Client: The target is holo-[acyl-carrier-protein] synthase: MIIGVGVDIVEITRIAKILAGRGDKFLQRIFTGKELEVMPLKPATVAGRFAAKEAVVKALGVGIGLISWQEIEIIKDKLGKPKVKLTGKALKRAKVLGIAKIHLSISHSKTQAVAYVIGEG

The starting antibody Fv is: VH: EVQLVQSGAEVKKPGESLKISCKGSGYTFTDSDIGWVRQMPGKGLEWMGDILIEISLITYSEKFKVQVTISADKSISTAYLQWSSLKASDTAMYYCARDRKVPNSLLSPGLGYWGQGTLVTVSS VL: DIVMTQTPLSLSVTPGQPASISCRSSQSLLNKYFGKLLHWYLQKPGQSPQLLIYKISNRFSGVPDRFSGSGSGTDFTLKISRVEAEDVGVYYCSQGFQLPHTFGQGTKVEIK

Backbone model:
Amino acid sequence: MIIGVGVDIVEITRIAKILAGRGDKFLQRIFTGKELEVMPLKPATVAGRFAAKEAVVKALGVGIGLISWQEIEIIKDKLGKPKVKLTGKALKRAKVLGIAKIHLSISHSKTQAVAYVIGEG
Amino acid sequence: EVQLVQSGAEVKKPGESLKISCKGSGYTFTDSDIGWVRQMPGKGLEWMGDILIEISLITYSEKFKVQVTISADKSISTAYLQWSSLKASDTAMYYCARDRKVPNSLLSPGLGYWGQGTLVTVSS
Amino acid sequence: DIVMTQTPLSLSVTPGQPASISCRSSQSLLNKYFGKLLHWYLQKPGQSPQLLIYKISNRFSGVPDRFSGSGSGTDFTLKISRVEAEDVGVYYCSQGFQLPHTFGQGTKVEIK
Repeated sequence: MIIGVGVDIVEITRIAKILAGRGDKFLQRIFTGKELEVMPLKPATVAGRFAAKEAVVKALGVGIGLISWQEIEIIKDKLGKPKVKLTGKALKRAKVLGIAKIHLSISHSKTQAVAYVIGEG
Repeated sequence: EVQLVQSGAEVKKPGESLKISCKGSGYTFTDSDIGWVRQMPGKGLEWMGDILIEISLITYSEKFKVQVTISADKSISTAYLQWSSLKASDTAMYYCARDRKVPNSLLSPGLGYWGQGTLVTVSS
Repeated sequence: DIVMTQTPLSLSVTPGQPASISCRSSQSLLNKYFGKLLHWYLQKPGQSPQLLIYKISNRFSGVPDRFSGSGSGTDFTLKISRVEAEDVGVYYCSQGFQLPHTFGQGTKVEIK
């Protein structure tokens, strides 16, 4: 049963500007150490991963003020596919909603990255 | 030239609210981040948090997260630090400091310009 | 939290002589992207802190070349080749590698 849905679109040039000036501050606040260790810092990749986190927030039906960006990790499974891992308050919210699985798809064009999330019970 | 001018010293009682300001001039305000640093009497420096002005991204040290609010008003190039209910333990010097954007650089260069400080004294 | 430990906590120096301040982090500051975010500040008596050295070894604008920084991993050093009267104050290292950003406890430099 579908419990939550989230979609988000991020302009790649917005991310490129952030990375070109003070990307360290943005990256430290949005991504975990595990994510940063393996993630290429190409603007399209960063935009897609950020859009994925925003889509998860929307699927959980809460604002970032209640959960933090680092409680939502985008990691790869054994087959190399991106997966969502929740910790802390984000995980607690998902349990309250009865979400057992989170499905994620990320795509991008030359100008935009999009992420789509389904929370399933 | 590049200046950060903070609001004047405050003498307050416990339970009172307070909002102190940090006005930037001599640079494009949105090209910088403003950090807040506390120095308790006779002690060292403590990073409280910052605001990335261009994208309005606010981050707090966990120690200060529920005690203060950081904000900014881009139209008057001013950042703020605010308490809803002061405690005697909030007595300290509070500095704002600017971390500028460096074109084509991933890494920030540190807090290059500092305000003069705002002394907040909270006593019964 | 990354703890930054400075040694010594106090220095008394004859004018014209060199000084050296050590800063050690509780965790390595080397990583793929952020390992060089170590900075040095000076707070002169009665003044706001001022940036001296950023990203380990880069002198900030207006800082004399008698100040130099070095180090890697967990061990970092600020050197003053010839201490002058205007160099008195408290020196702080700081790390920007990981949130929360933290400062060392400070090293007070005085003239004999």

Where do they meet?

Consultant: Around target residues 14 to 41, where basic Arg22, Lys25 and Arg29 mix with hydrophobic Phe26, Leu27, Leu36 and Leu41. All structures and outcomes here are computed predictions, not measurements. Numbering is sequential along each chain, and residues without a chain label are the target's.

Client: What about heavy-chain K101Y/P109G? The lysine rests against Gly21; the proline has no lasting contact.

Consultant: Predicted affinity is higher, making this the baseline. The tyrosine covers Ala20 and Gly21, while the glycine may let CDR-H3 settle differently. Either could be responsible.

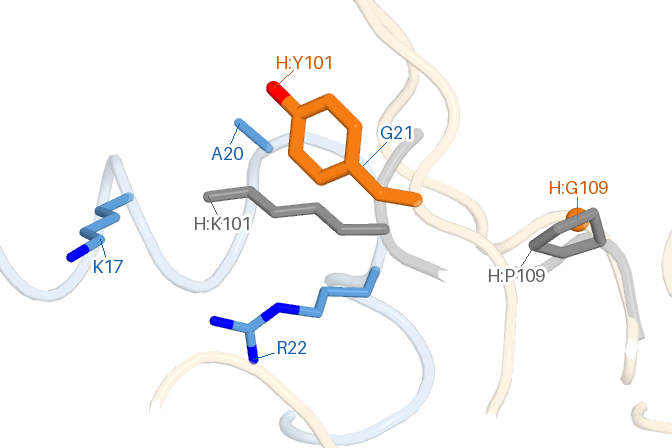
Heavy-chain K101Y/P109G near Ala20, Gly21 and Arg22, with old side chains gray, new ones orange and target residues blue. Dashes in these pictures mark polar contacts in a single prediction; the text follows the consensus of the predictions, so the two can differ.

Client: And heavy-chain D33S with light-chain Q98R? The aspartate pairs with Lys25; the glutamine grazes Gln28.

Consultant: This candidate is predicted to bind more weakly. Serine gives up the salt bridge, and arginine still only grazes Gln28, apparently offering no compensation.

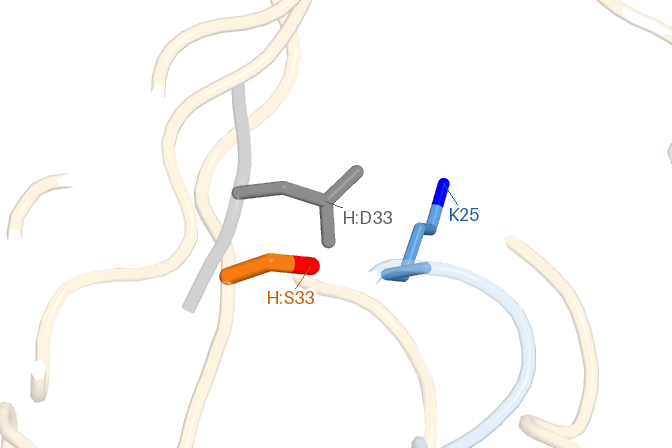
Heavy-chain D33S beside Lys25.

Client: Suppose those two come with heavy-chain R100Y and light-chain G35N? That arginine brushes Gly21; the glycine has no stable partner.

Consultant: Together they are predicted to improve binding, and all four enter the baseline. The salt bridge is still lost, and neither added residue holds the target, so their benefit may be indirect, perhaps through loop shape.

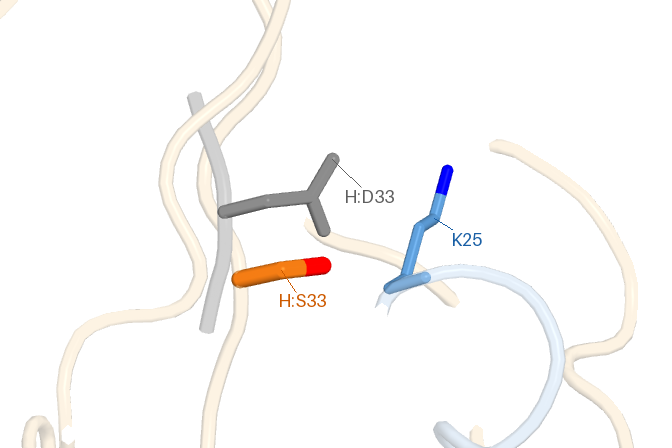
Heavy-chain D33S and Lys25 in this combination.

Client: Heavy-chain S32Y/I58V? The serine skims Arg22; the isoleucine makes no regular contact.

Consultant: That is expected to hurt. Neither new residue engages the target, and CDR-H2 loses packing against Ile18 and Phe26, suggesting a shifted loop.

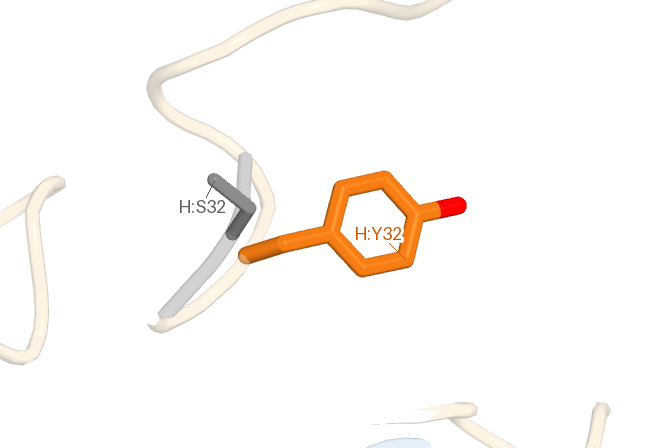
Heavy-chain S32Y, with the old binder overlaid on the new pose.

Client: Light-chain L99T, where leucine lies against Gln28 and Arg29?

Consultant: It is predicted to be tolerated, without displacing the baseline. Threonine keeps only Gln28; rearranged salt bridges elsewhere may offset the loss.

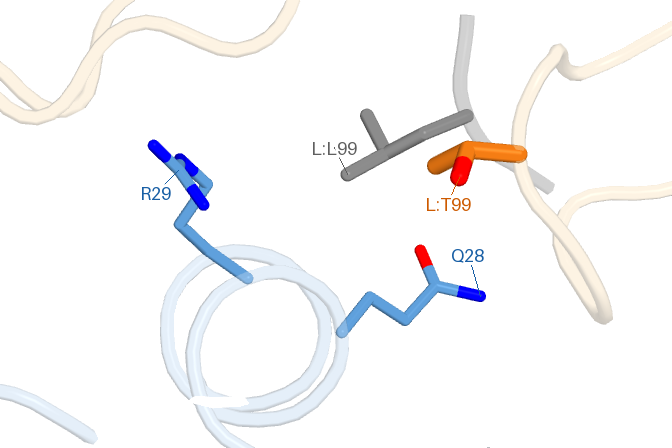
Light-chain L99T beside Gln28 and Arg29.

Client: How about heavy-chain S33D/Y101P/L106K/L107D? The serine grazes Arg22 and Lys25, and the tyrosine covers Gly21 and Arg22. The first leucine contacts Leu19 and Leu27, the second Asp24.

Consultant: Predicted affinity is lower. The Lys25 salt bridge returns, but proline loses contact, lysine forfeits backbone hydrogen bonds to Gly21 and Gly23, and heavy-chain Asp107 probably repels Asp24.

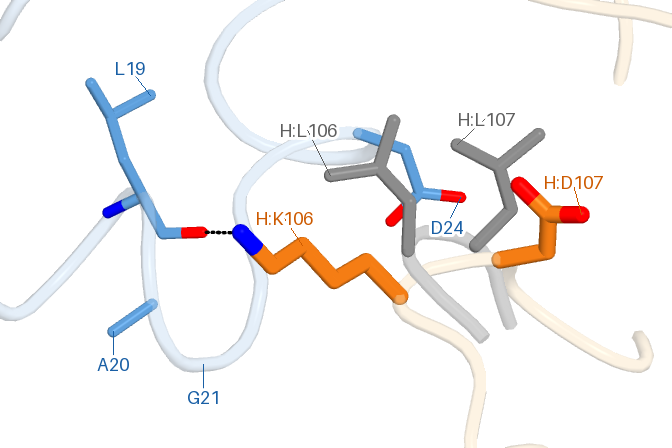
Heavy-chain L106K/L107D near Leu19, Ala20 and Asp24, with the old binder overlaid on the new pose.

Client: Heavy-chain I58W/L107H? Of the old pair, only the leucine has a partner, Asp24.

Consultant: This is predicted to be very damaging. Histidine still meets Asp24 and tryptophan hardly reaches Arg29, so the contacts don't explain it.

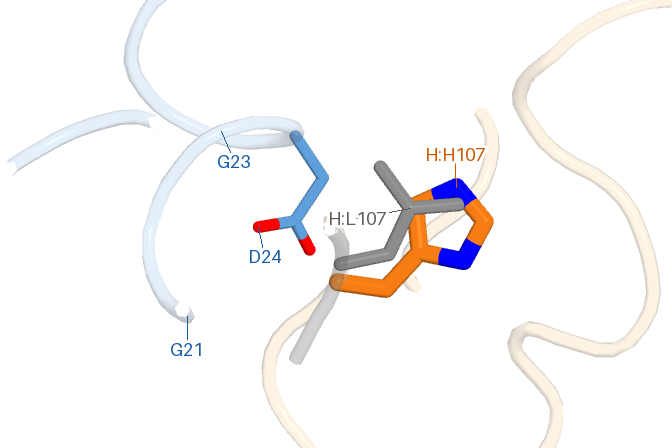
Heavy-chain L107H near Gly23 and Asp24.

Client: Heavy-chain L57I with light-chain F34Q? The leucine sits against Phe26, Arg29 and Ile30; the phenylalanine spans Asp24, Leu27, Gln28 and Leu36.

Consultant: The pair is predicted to impair binding. Isoleucine misses Ile30, and glutamine merely brushes Gln28 and Leu36. Both plausibly bury less hydrophobic surface.

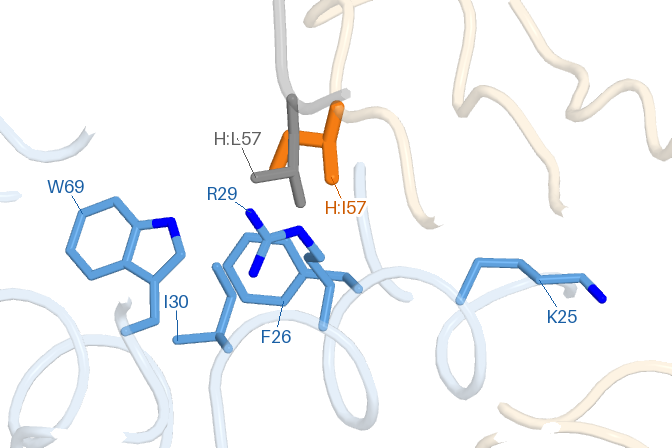
Heavy-chain L57I near Phe26, Arg29 and Ile30.

Client: Heavy-chain Y101Q, replacing the ring over Gly21 and Arg22?

Consultant: Predicted affinity is about the same, so the baseline stands. Glutamine still lies against Gly21, suggesting the ring is dispensable.

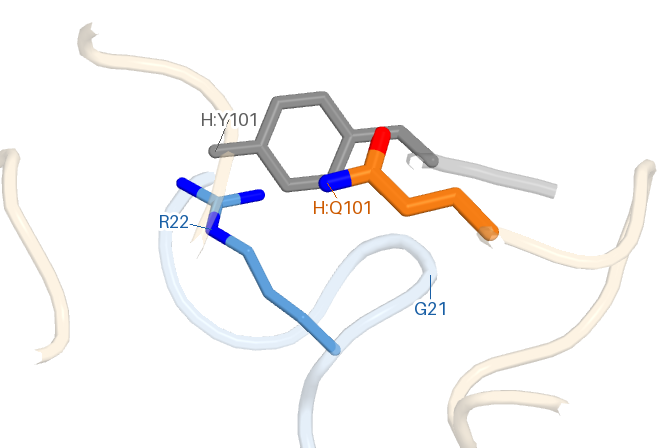
Heavy-chain Y101Q beside Gly21 and Arg22.

Client: Consider heavy-chain T30K/D31P with light-chain F34L/L99I. The threonine skims Arg22, the aspartate pairs with Lys17, the phenylalanine covers the Leu27 patch, and the leucine meets Gln28 and Arg29.

Consultant: This candidate is predicted to bind far more weakly. Lysine finds no partner, proline loses the salt bridge, and the light-chain replacements retain only Asp24 and Gln28, respectively. Removing the aromatic ring again looks costly, though it isn't isolated.

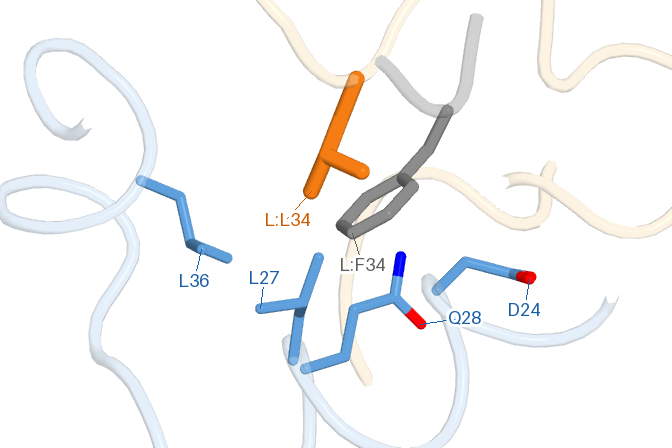
Light-chain F34L with Asp24, Leu27, Gln28 and Leu36.

Client: Heavy-chain S32D/L106F/L107Q with light-chain N31H? The leucines contact Leu19, Leu27 and Asp24; the serine grazes Arg22, the asparagine Leu36.

Consultant: Expect a lower predicted affinity. Aspartate pairs with Arg22 and histidine reaches Leu36 and Glu37, but both CDR-H3 replacements make only glancing contact. Losing that loop's grip probably outweighs the gains.

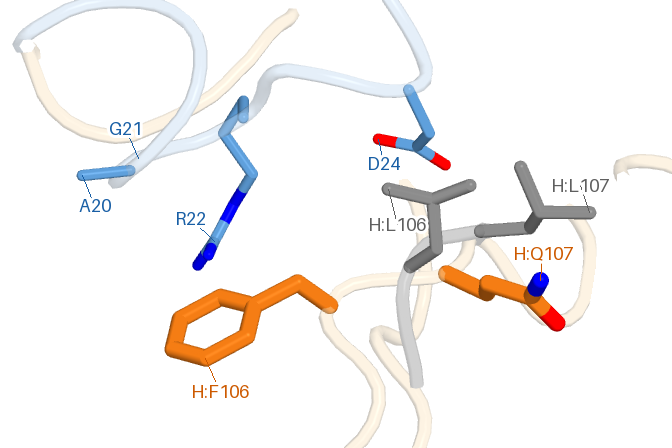
Heavy-chain L106F/L107Q near Gly21, Arg22 and Asp24, with the old binder overlaid on the new pose.

Client: Heavy-chain L57Q alone, at the leucine against Phe26, Arg29 and Ile30?

Consultant: It is expected to hurt. Glutamine trades that packing for a hydrogen bond to Trp69, apparently a poor exchange on this largely nonpolar patch.

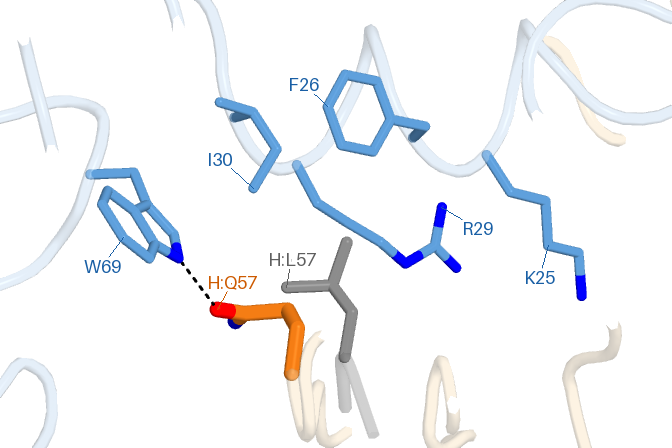
Heavy-chain L57Q among Phe26, Arg29, Ile30 and Trp69.

Client: Heavy-chain S105R with light-chain Y33K? The serine's backbone hydrogen-bonds to Gly21; the tyrosine leans on Leu41.

Consultant: Predicted affinity is much lower. Lysine keeps Leu41 and bonds to Met39's backbone, but arginine loses the Gly21 bond, as does heavy-chain Ser108. A disturbed CDR-H3 is one plausible cause.

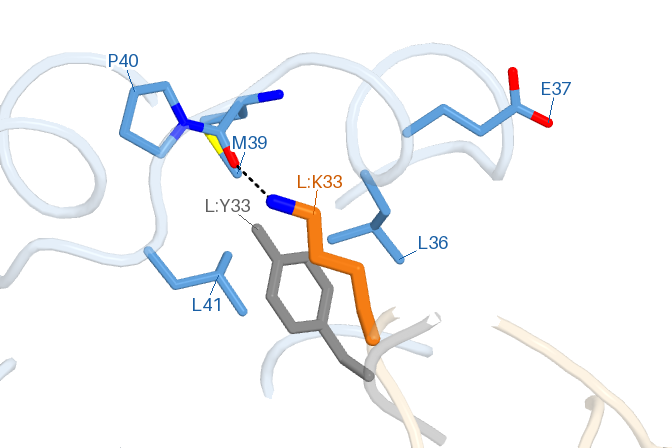
Light-chain Y33K near Met39 and Leu41.

Client: And heavy-chain S105G, changing only that Gly21-bonded serine?

Consultant: It is predicted to impair binding severely. Glycine makes no lasting contact. Although the lost bond uses the backbone, serine may maintain the loop shape that permits it.

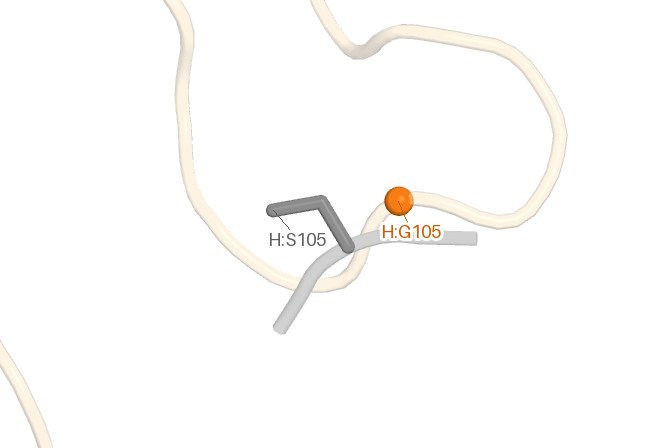
Heavy-chain S105G, with the old binder overlaid on the new pose.

Client: Heavy-chain S32Y with light-chain H101P? The serine skims Arg22; the histidine hydrogen-bonds to Gln28.

Consultant: They are predicted to be tolerated, leaving the baseline unchanged. Tyrosine now lies against Arg22, perhaps balancing the bond that proline loses.

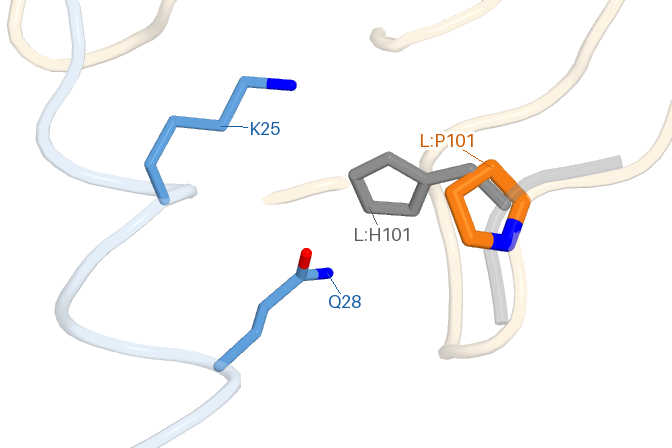
Light-chain H101P near Lys25 and Gln28.

Client: Light-chain Y33I, at the tyrosine on Leu41?

Consultant: That is predicted to be advantageous and is kept. Isoleucine contacts both Leu36 and Leu41, so a branched aliphatic side chain seems to fit them better.

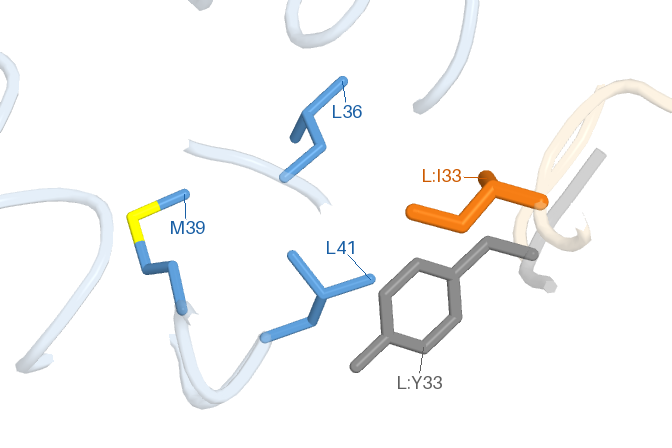
Light-chain Y33I beside Leu36 and Leu41.

Client: Which design is best overall?

Consultant: That last candidate, predicted to bind far more tightly than the start. It carries heavy-chain D33S/R100Y/K101Y/P109G and light-chain Y33I/G35N/Q98R: VH: EVQLVQSGAEVKKPGESLKISCKGSGYTFTDSSIGWVRQMPGKGLEWMGDILIEISLITYSEKFKVQVTISADKSISTAYLQWSSLKASDTAMYYCARDYYVPNSLLSGGLGYWGQGTLVTVSS VL: DIVMTQTPLSLSVTPGQPASISCRSSQSLLNKIFNKLLHWYLQKPGQSPQLLIYKISNRFSGVPDRFSGSGSGTDFTLKISRVEAEDVGVYYCSQGFRLPHTFGQGTKVEIK

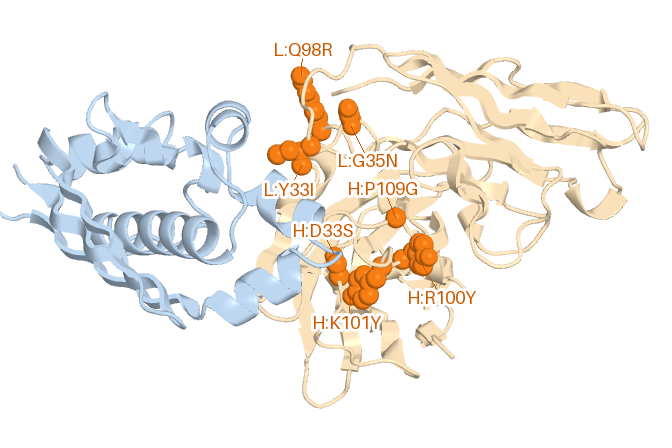
The final complex, with target pale blue, binder pale orange and replaced side chains as orange spheres.

Client: So what does this target want?

Consultant: The predictions favor hydrophobic packing: heavy-chain Leu57 on Phe26 and Ile30, light-chain Ile33 on Leu36 and Leu41, and probably aromatic light-chain Phe34 over Leu27. They also favor a CDR-H3 whose backbone bonds to Gly21 through Gly23, retaining heavy-chain Ser105 and, less certainly, heavy-chain Leu106 and Leu107.

In the modelled complex, acidic heavy-chain residues 31, 50, 54 and 99 complement Lys17, Lys25 and Arg29, while CDR-L3 hydrogen-bonds to Gln28. Heavy-chain position 101 accepts glutamine, and light-chain position 99 threonine.

The predictions argue against glycine at heavy-chain position 105, polar replacements on the Phe26 and Leu27 patches, and probably an acid beside Asp24.